# Shaping an Antibody Interface with Ribonuclease VapC

The target is ribonuclease VapC from a Chloroflexota bacterium: MQNTAGVIVDTSVWVDYLRGRNSGRATPLAELINQRQAILCGIVLAEILNGVRSPQERLHLNDLLNALPYRETSRHTWLRAGELAHSLRSQGFPTPLSDLILAALALEHRCALLTYDRHFHRIPRLPLYQPA

The starting antibody Fv, numbered sequentially along each chain, is: VH: QVQLQQSGAELVKPGASVKISCKASGVTSTYGWMNWVKQRPGKGLEWIGQISPNDGEANYNGKFKGKATLTADKSSSTAYMQLSSLSSEDSAVYFCARDDGEDFDHALDYWGQGTSVTVSS VL: DIQMTQTTSSLSASLGDRVTISCRASQDIRETLNWYQQKPDGTVKLLIYYANKLQSGVPSRFSGSGSGTDYSLTISNLEQEDIATYFCQQTLRLPETFGGGTKLEIK

Folding the sequences together gives this model.
């Protein structure tokens, strides 16, 4: 039975996985990929591709990334990210929009977020991925 | 202003299927989720799942996968839940409930009146 | 799944009393907790969202508090129309889950 909720994975987790670096957090991504639960989005895709060092690496990477579940970032998603940014700043927690668009997308689709960045812990109502 | 009107009570036999409707009126946003909740007599509330009327995306409680199927007709502002292979444990009141879609607390701001389903042999 | 526990299933109180209903989550839900009232006729309405925010149209004698795993709903100056069953709910993680309910009766 297909699970309609998944996990949005931020760029730093992707980069660690793709470079073969082993942090204590890289193992959950491999499992999420195998379960078709690792969700790609536009800003993460762009950031991954910006960090590519060779044309050969780009070709192999495109094959992997094209096979992933993908969520489009809509005008509505950006509007909600802006509202979240204003609310957090008003509470004394200014947060980069690049983080907030990931958060807004996750909240919009009832997804969790897998990240190494502690700033996401301040985002209200955002479930952070907890490996079993 | 938002009102959710559910279809009427159902008396059905074991093994049958039933489809419950929930028509929304007064909705100002397409971004919220229509949720379905089960309550057996004298019991608490169980979340069955939710459907986005915007694109038909659905999330299910694993306990109800295979039992419940959620659909929505955007043109009529109506959501549906089909219950299959009915047994006595499916006898309950079923609510539709919609969150606002304007914040991320996902609280169920609006509730339908409930639809009683009775499965009798 | 996140389990929500309301240990008091039934509560009796007098008109004018202050009552407190408790709700505990099996893990930190970061204040993503809502309270609902179900009247004896079966109708359900939202009272409190995000742990302590009062829904529009709900009397101010209702209030919510708590953080982490421990939450409560307080009704000050209890009135006859407050006879109902009260449910907590977490909406941080799917599946959404409700507490078992606390039935409030007037002595």
């Amino acid at each position: 039975m297909q699970n309609t909720a998944g996990v949005i994975v931020d760029t730093s987790v992707w980069v660690d996985y793709l470079r073969g670096r082993n942090s204590g957090r890289a193992t959950p991504l491999a499992e999420l990929i195998n379960q078709r639960q690792a969700i790609l989005c536009g800003i993460v895709l762009a950031e991954i591709l910006n960090g590519v060092r060779s044309p050969q690496e780009r070709l192999h990477l495109n094959d992997l990334l094209n096979a992933l579940p993908y969520r489009e970032t809509s005008r509505h998603t950006w509007l909600r990210a802006g509202e979240l940014a204003h609310s957090l700043r008003s509470q004394g927690f200014p947060t980069p929009l690049s983080d907030l668009i990931l958060a807004a997308l996750a909240l919009e689709h009832r997804c969790a977020l897998l990240t190494y960045d502690r700033h996401f812990h301040r985002i209200p109502r955002l479930p952070l991925y907890q490996p079993a | 202003q938002v009102q959710l009107q559910q279809s009427g009570a159902e008396l059905v036999k074991p093994g049958a299927s039933v489809k419950i409707s929930c028509k929304a009126s007064g909705v100002t946003s397409t971004y919220g989720w229509m949720n379905w909740v089960k309550q057996r007599p004298g019991k608490g509330l169980e979340w069955i799942g939710q459907i986005s009327p915007n694109d038909g995306e659905a999330n299910y409680n694993g306990k109800f996968k295979g039992k419940a199927t959620l659909t929505a007709d955007k043109s009529s502002s109506t959501a549906y839940m089909q219950l299959s292979s009915l047994s006595s444990e499916d006898s309950a009141v079923y609510f539709c409930a919609r969150d606002d879609g304007e914040d991320f607390d996902h609280a169920l701001d609006y509730w339908g009146q409930g639809t009683s389903v009775t499965v009798s042999s | 799944d996140i389990q929500m526990t309301q240990t008091t299933s039934s509560l009796s109180a007098s008109l004018g009393d202050r009552v407190t209903i408790s709700c505990r989550a099996s893990q930190d839900i970061r204040e993503t907790l809502n309270w609902y009232q179900q009247k004896p006729d079966g109708t359900v309405k939202l009272l409190i969202y995000y742990a302590n925010k009062l829904q529009s149209g709900v009397p101010s004698r209702f209030s919510g508090s708590g953080s982490g795993t421990d939450y409560s709903l307080t009704i000050s100056n209890l009135e006859q129309e407050d006879i109902a069953t009260y449910f907590c709910q977490q909406t941080l993680r799917l599946p959404e889950t409700f507490g078992g309910g606390t039935k409030l009766e007037i002595k």

All structures and binding changes described here are computational predictions rather than measurements.

## Light CDR1 and the heavy loops

The first mutant changes heavy Asn59 to Tyr, Gly101 to Arg and Glu102 to Ala, and light Arg30 to Gly. Its predicted interaction with the target suffers. Light Arg30 hydrogen-bonds to the backbone of target Ile123 and Leu126, whereas the glycine bonds through its own backbone to target Arg125 in a shifted pose. Heavy Tyr59 gains hydrogen bonds to target Arg71 and His109, but heavy Glu57 loses its bond to that histidine, and heavy position 102 its backbone bond to target Arg80.

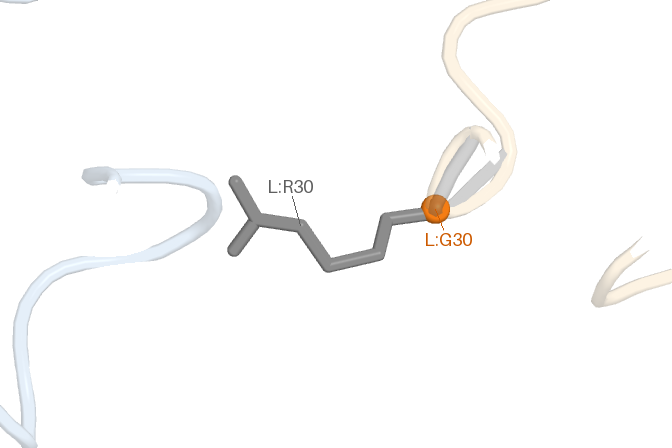
Light Arg30 to Gly, with the old binder overlaid on the new pose, the old side chain gray and the new orange; target residues, blue elsewhere, are too distant to draw. Dashes in these pictures mark polar contacts in a single prediction; the description keeps to bonds found in a majority of the models.

With heavy Tyr31 to Asp, Ala58 to Gly and Gly101 to Gln, plus light Arg30 to Thr, modelled binding is impaired. The pose shifts, and the threonine makes the same trade of bonds as the glycine. Heavy Gln101 gains hydrogen bonds, but heavy Asp31, while bonding to target Ser74, brings a negative charge near target Glu108. That repulsion may contribute.

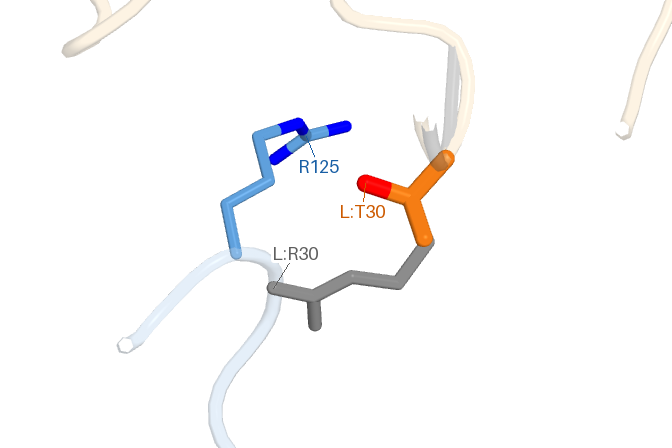
Light Arg30 to Thr beside target Arg125, with the old binder overlaid on the new pose.

Given light Arg30 to Phe alone, the mutant is expected to fall far short of the running best in binding. No reliable pose emerges. A rigid aromatic ring may fit poorly against the loop backbone that the flexible arginine reaches.

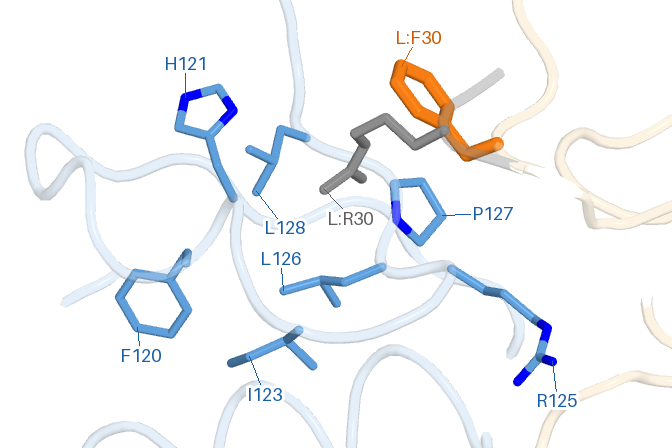
Light Arg30 to Phe near target His121, Ile123 and Leu126.

Changing light Arg30 to Lys leaves the predicted interaction essentially unaffected. The lysine makes no steady contact, although some packing is gained elsewhere. The arginine's hydrogen bonds thus appear dispensable, and their loss alone is unlikely to explain the phenylalanine result.

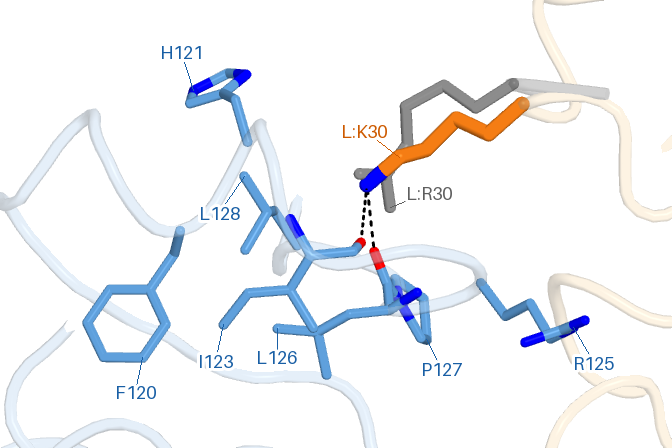
Light Arg30 to Lys near target Ile123, Arg125 and Leu126.

## Heavy CDR2 and light CDR3

The next mutant combines heavy Glu57 to Ser, Ala58 to Gly and Asp103 to Glu with light Leu92 to Met. Predicted binding is impaired. Heavy Glu57 forms a salt bridge with target Arg71 and a hydrogen bond to target His109, and the short, neutral serine keeps neither. Light Leu92 rests against target Arg125 and Pro127, while methionine only grazes the proline. Either loss could matter.

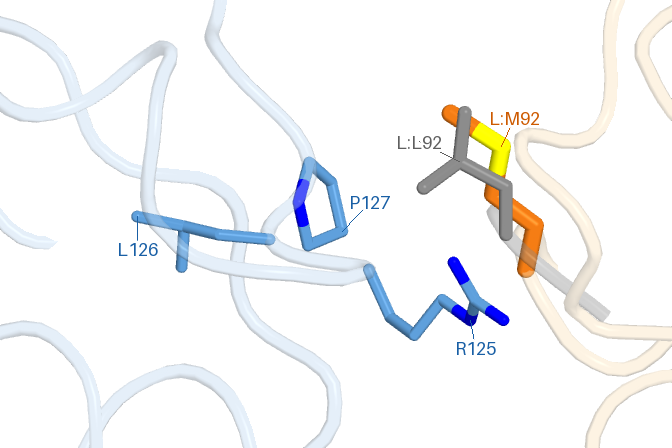
Light Leu92 to Met beside target Arg125, Leu126 and Pro127.

With heavy Glu57 to Leu alone, the mutant is expected to bind less well than the running best. Leucine still lies against target Arg71 but can neither pair with its charge nor bond to target His109. The site therefore seems to reward the carboxylate.

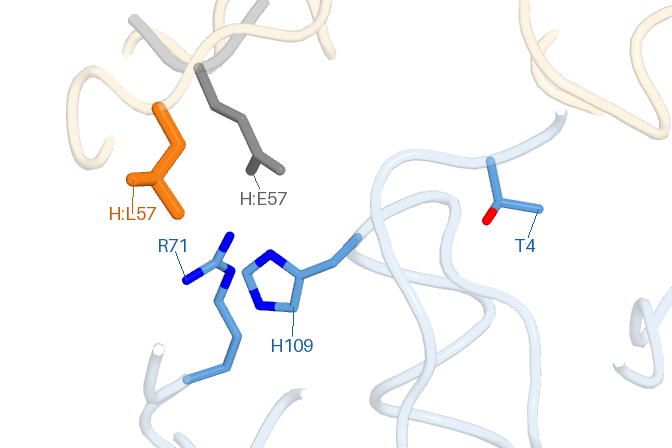
Heavy Glu57 to Leu with target Thr4, Arg71 and His109.

When the light chain takes Thr32 to Ile, Arg93 to Glu, Leu94 to Val and Glu96 to Asp, the computed interaction suffers. Light positions 32, 94 and 96 keep their contacts, including the salt bridge from 96 to target Arg110. Light Glu93, however, gives up the arginine's packing against target Pro127 and Gln130 and its bond to the backbone of target Leu128. This charge reversal is a plausible cause, though it is not tested alone.

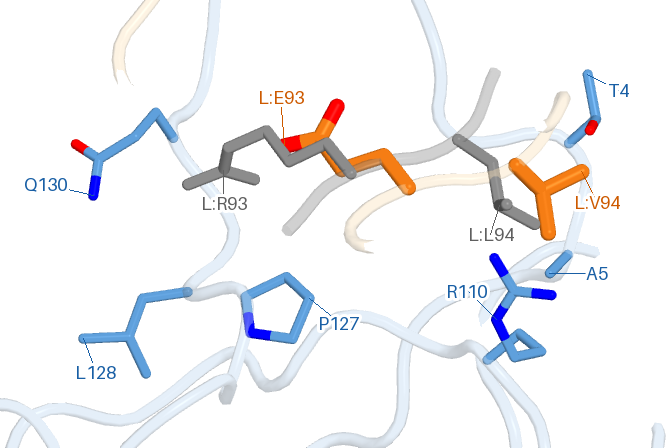
Light Leu94 to Val and Arg93 to Glu near target Arg110, Pro127, Leu128 and Gln130.

## The surfaces around target Arg110 and His76

Under heavy His106 to Phe, predicted binding is improved. Both rings lie against target Arg110, so the contacts do not explain the gain, though the less polar phenyl ring may cover the arginine better. This mutant replaces the starting design as the running best.

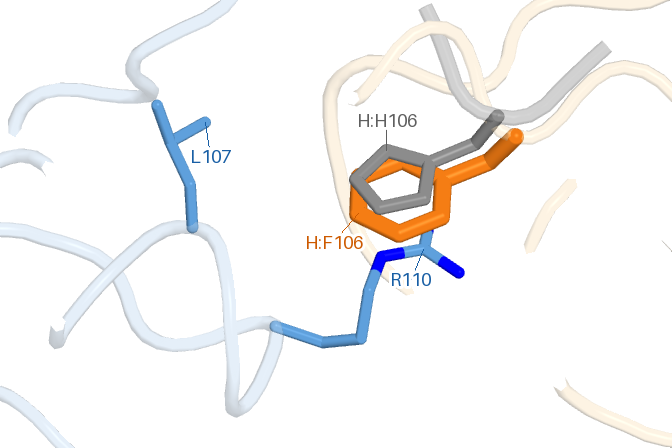
Heavy His106 to Phe beside target Leu107 and Arg110.

Adding heavy Trp33 to Asn with light Gln27 to Thr, Arg93 to Ser and Pro95 to Tyr gives a mutant expected to bind far less well than the running best. It cannot be placed on the target with confidence. Removing the tryptophan that packs against target Arg110 may be costly, as may removing a proline that probably shapes light CDR3.

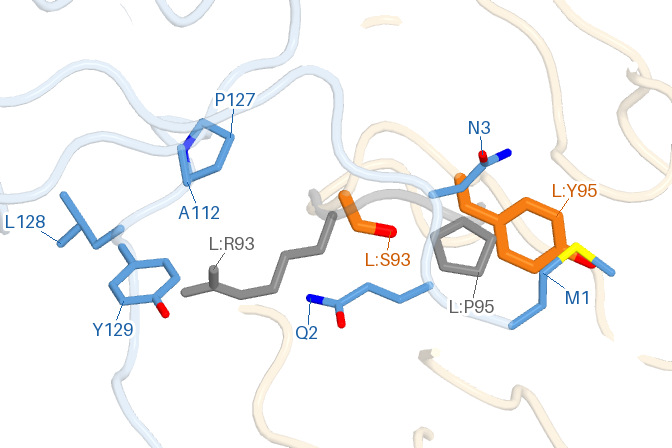
Light Arg93 to Ser and Pro95 to Tyr near target Asn3, Pro127 and Leu128.

After heavy Tyr31 to His, the modelled interaction is about the same. Either ring sits against target His76, suggesting that the tyrosine hydroxyl adds little. The running best keeps tyrosine.

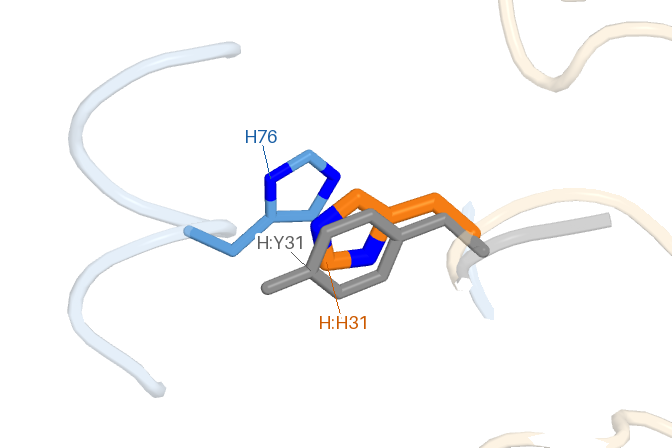
Heavy Tyr31 to His beside target His76.

With heavy Trp33 to Leu and light Arg30 to Lys, Tyr50 to Phe and Leu94 to Phe, predicted binding is severely impaired. There is no dependable pose from which to read new contacts. In the running best, heavy Trp33 and light Leu94 both touch target Arg110, and light Tyr50 touches target Arg125. The lysine is tolerated alone in the starting design, so suspicion falls on the other mutations, particularly the repeated loss of tryptophan.

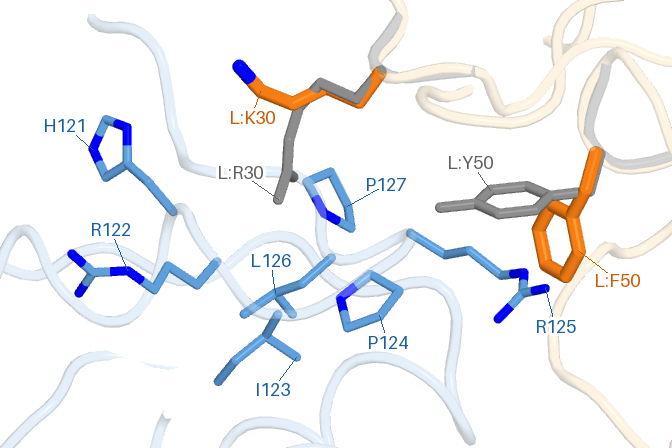
Light Arg30 to Lys and Tyr50 to Phe, overlaid on the earlier design's pose, near target His121 through Pro127.

## The two CDR3 loops and heavy CDR1

Given heavy Asp103 to Tyr and Asp105 to Asn, with light Arg93 to Tyr and Leu94 to Ile, the mutant is expected to roughly equal the running best in binding. Heavy position 103 keeps its backbone bond to target Arg125, and heavy Asn105 finds no lasting partner. Light position 93 leaves target Pro127, Leu128 and Gln130 for Asn3. Light Ile94 bonds backbone to backbone with that asparagine and adds packing against target Thr4 and Ala5. Gains and losses seem to cancel, and the mutations are not kept.

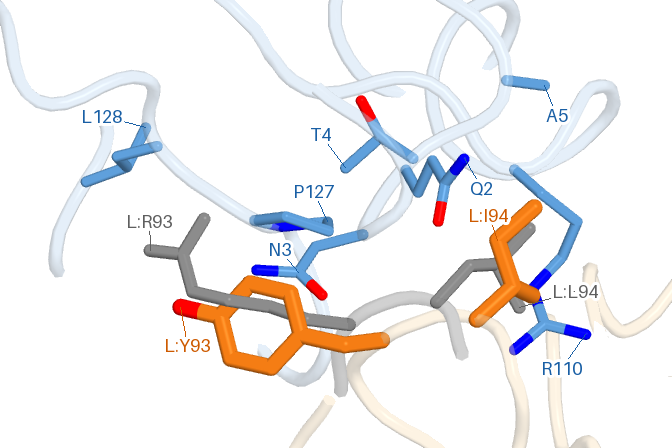
Light Leu94 to Ile and Arg93 to Tyr with target Asn3, Thr4, Ala5 and Arg110.

Another mutant carries heavy Ser52 to Thr, Asp105 to Asn and Leu108 to Met, with light Arg93 to Phe. Its predicted interaction benefits, and it becomes the running best. Light Phe93 likewise trades the arginine's contacts for target Asn3, while light Leu94 gains the backbone bond to that residue. Heavy Asn105 now hydrogen-bonds to target Arg125, which the aspartate only brushes, and heavy Phe104 gains contact with target Glu108. Heavy positions 52 and 108 make no steady contact before or after. No single mutation can be credited.

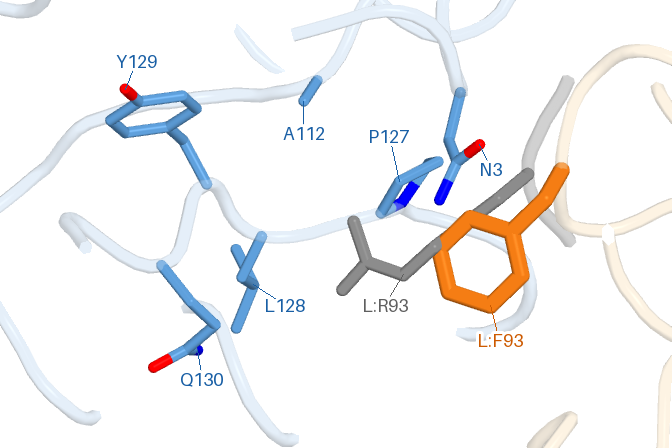
Light Arg93 to Phe among target Asn3, Pro127, Leu128 and Gln130.

Under heavy Tyr31 to His on this background, computed binding is roughly preserved. Histidine again stands in for tyrosine against target His76, and the running best is unchanged.

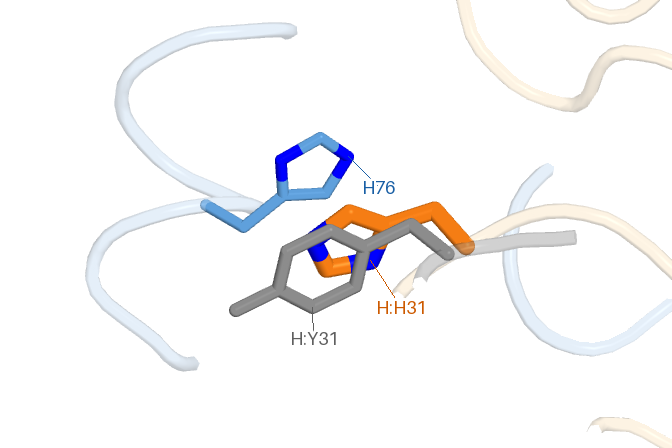
Heavy Tyr31 to His with target His76.

## The interface as a whole

The best design overall carries heavy Ser52 to Thr, Asp105 to Asn, His106 to Phe and Leu108 to Met, and light Arg93 to Phe. It is predicted to bind better than the start, and its interface is modelled with moderate confidence.

Its sequence is: VH: QVQLQQSGAELVKPGASVKISCKASGVTSTYGWMNWVKQRPGKGLEWIGQITPNDGEANYNGKFKGKATLTADKSSSTAYMQLSSLSSEDSAVYFCARDDGEDFNFAMDYWGQGTSVTVSS VL: DIQMTQTTSSLSASLGDRVTISCRASQDIRETLNWYQQKPDGTVKLLIYYANKLQSGVPSRFSGSGSGTDYSLTISNLEQEDIATYFCQQTLFLPETFGGGTKLEIK

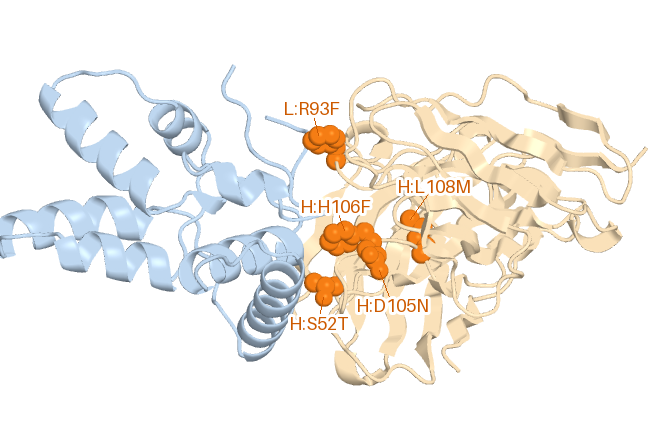
The final complex, with the target pale blue, the binder pale orange and side chains that differ from the start as orange spheres.

The predictions favor a binder that surrounds target Arg110, with packing from heavy Trp33, heavy Phe106 and light Leu94, hydrogen bonds from heavy Gln50 and the light Thr91 backbone, and a salt bridge from light Glu96. Single mutations most directly support phenylalanine over histidine at heavy 106 and an acid at heavy 57, facing target Arg71 and His109. Heavy Glu102 and Phe104 engage target Arg80, while light Tyr50 and Leu92 cover target Arg125. Heavy Asn105 and light Phe93 are favored only as part of a combination.

Heavy 31 accepts tyrosine or histidine, and light 30 accepts arginine or lysine. The predictions argue against phenylalanine at light 30 and against removing the charge of heavy Glu57. Less certainly, because the evidence comes from combined mutations, they disfavor replacing heavy Trp33 with a smaller residue or placing acids at heavy 31 or light 93.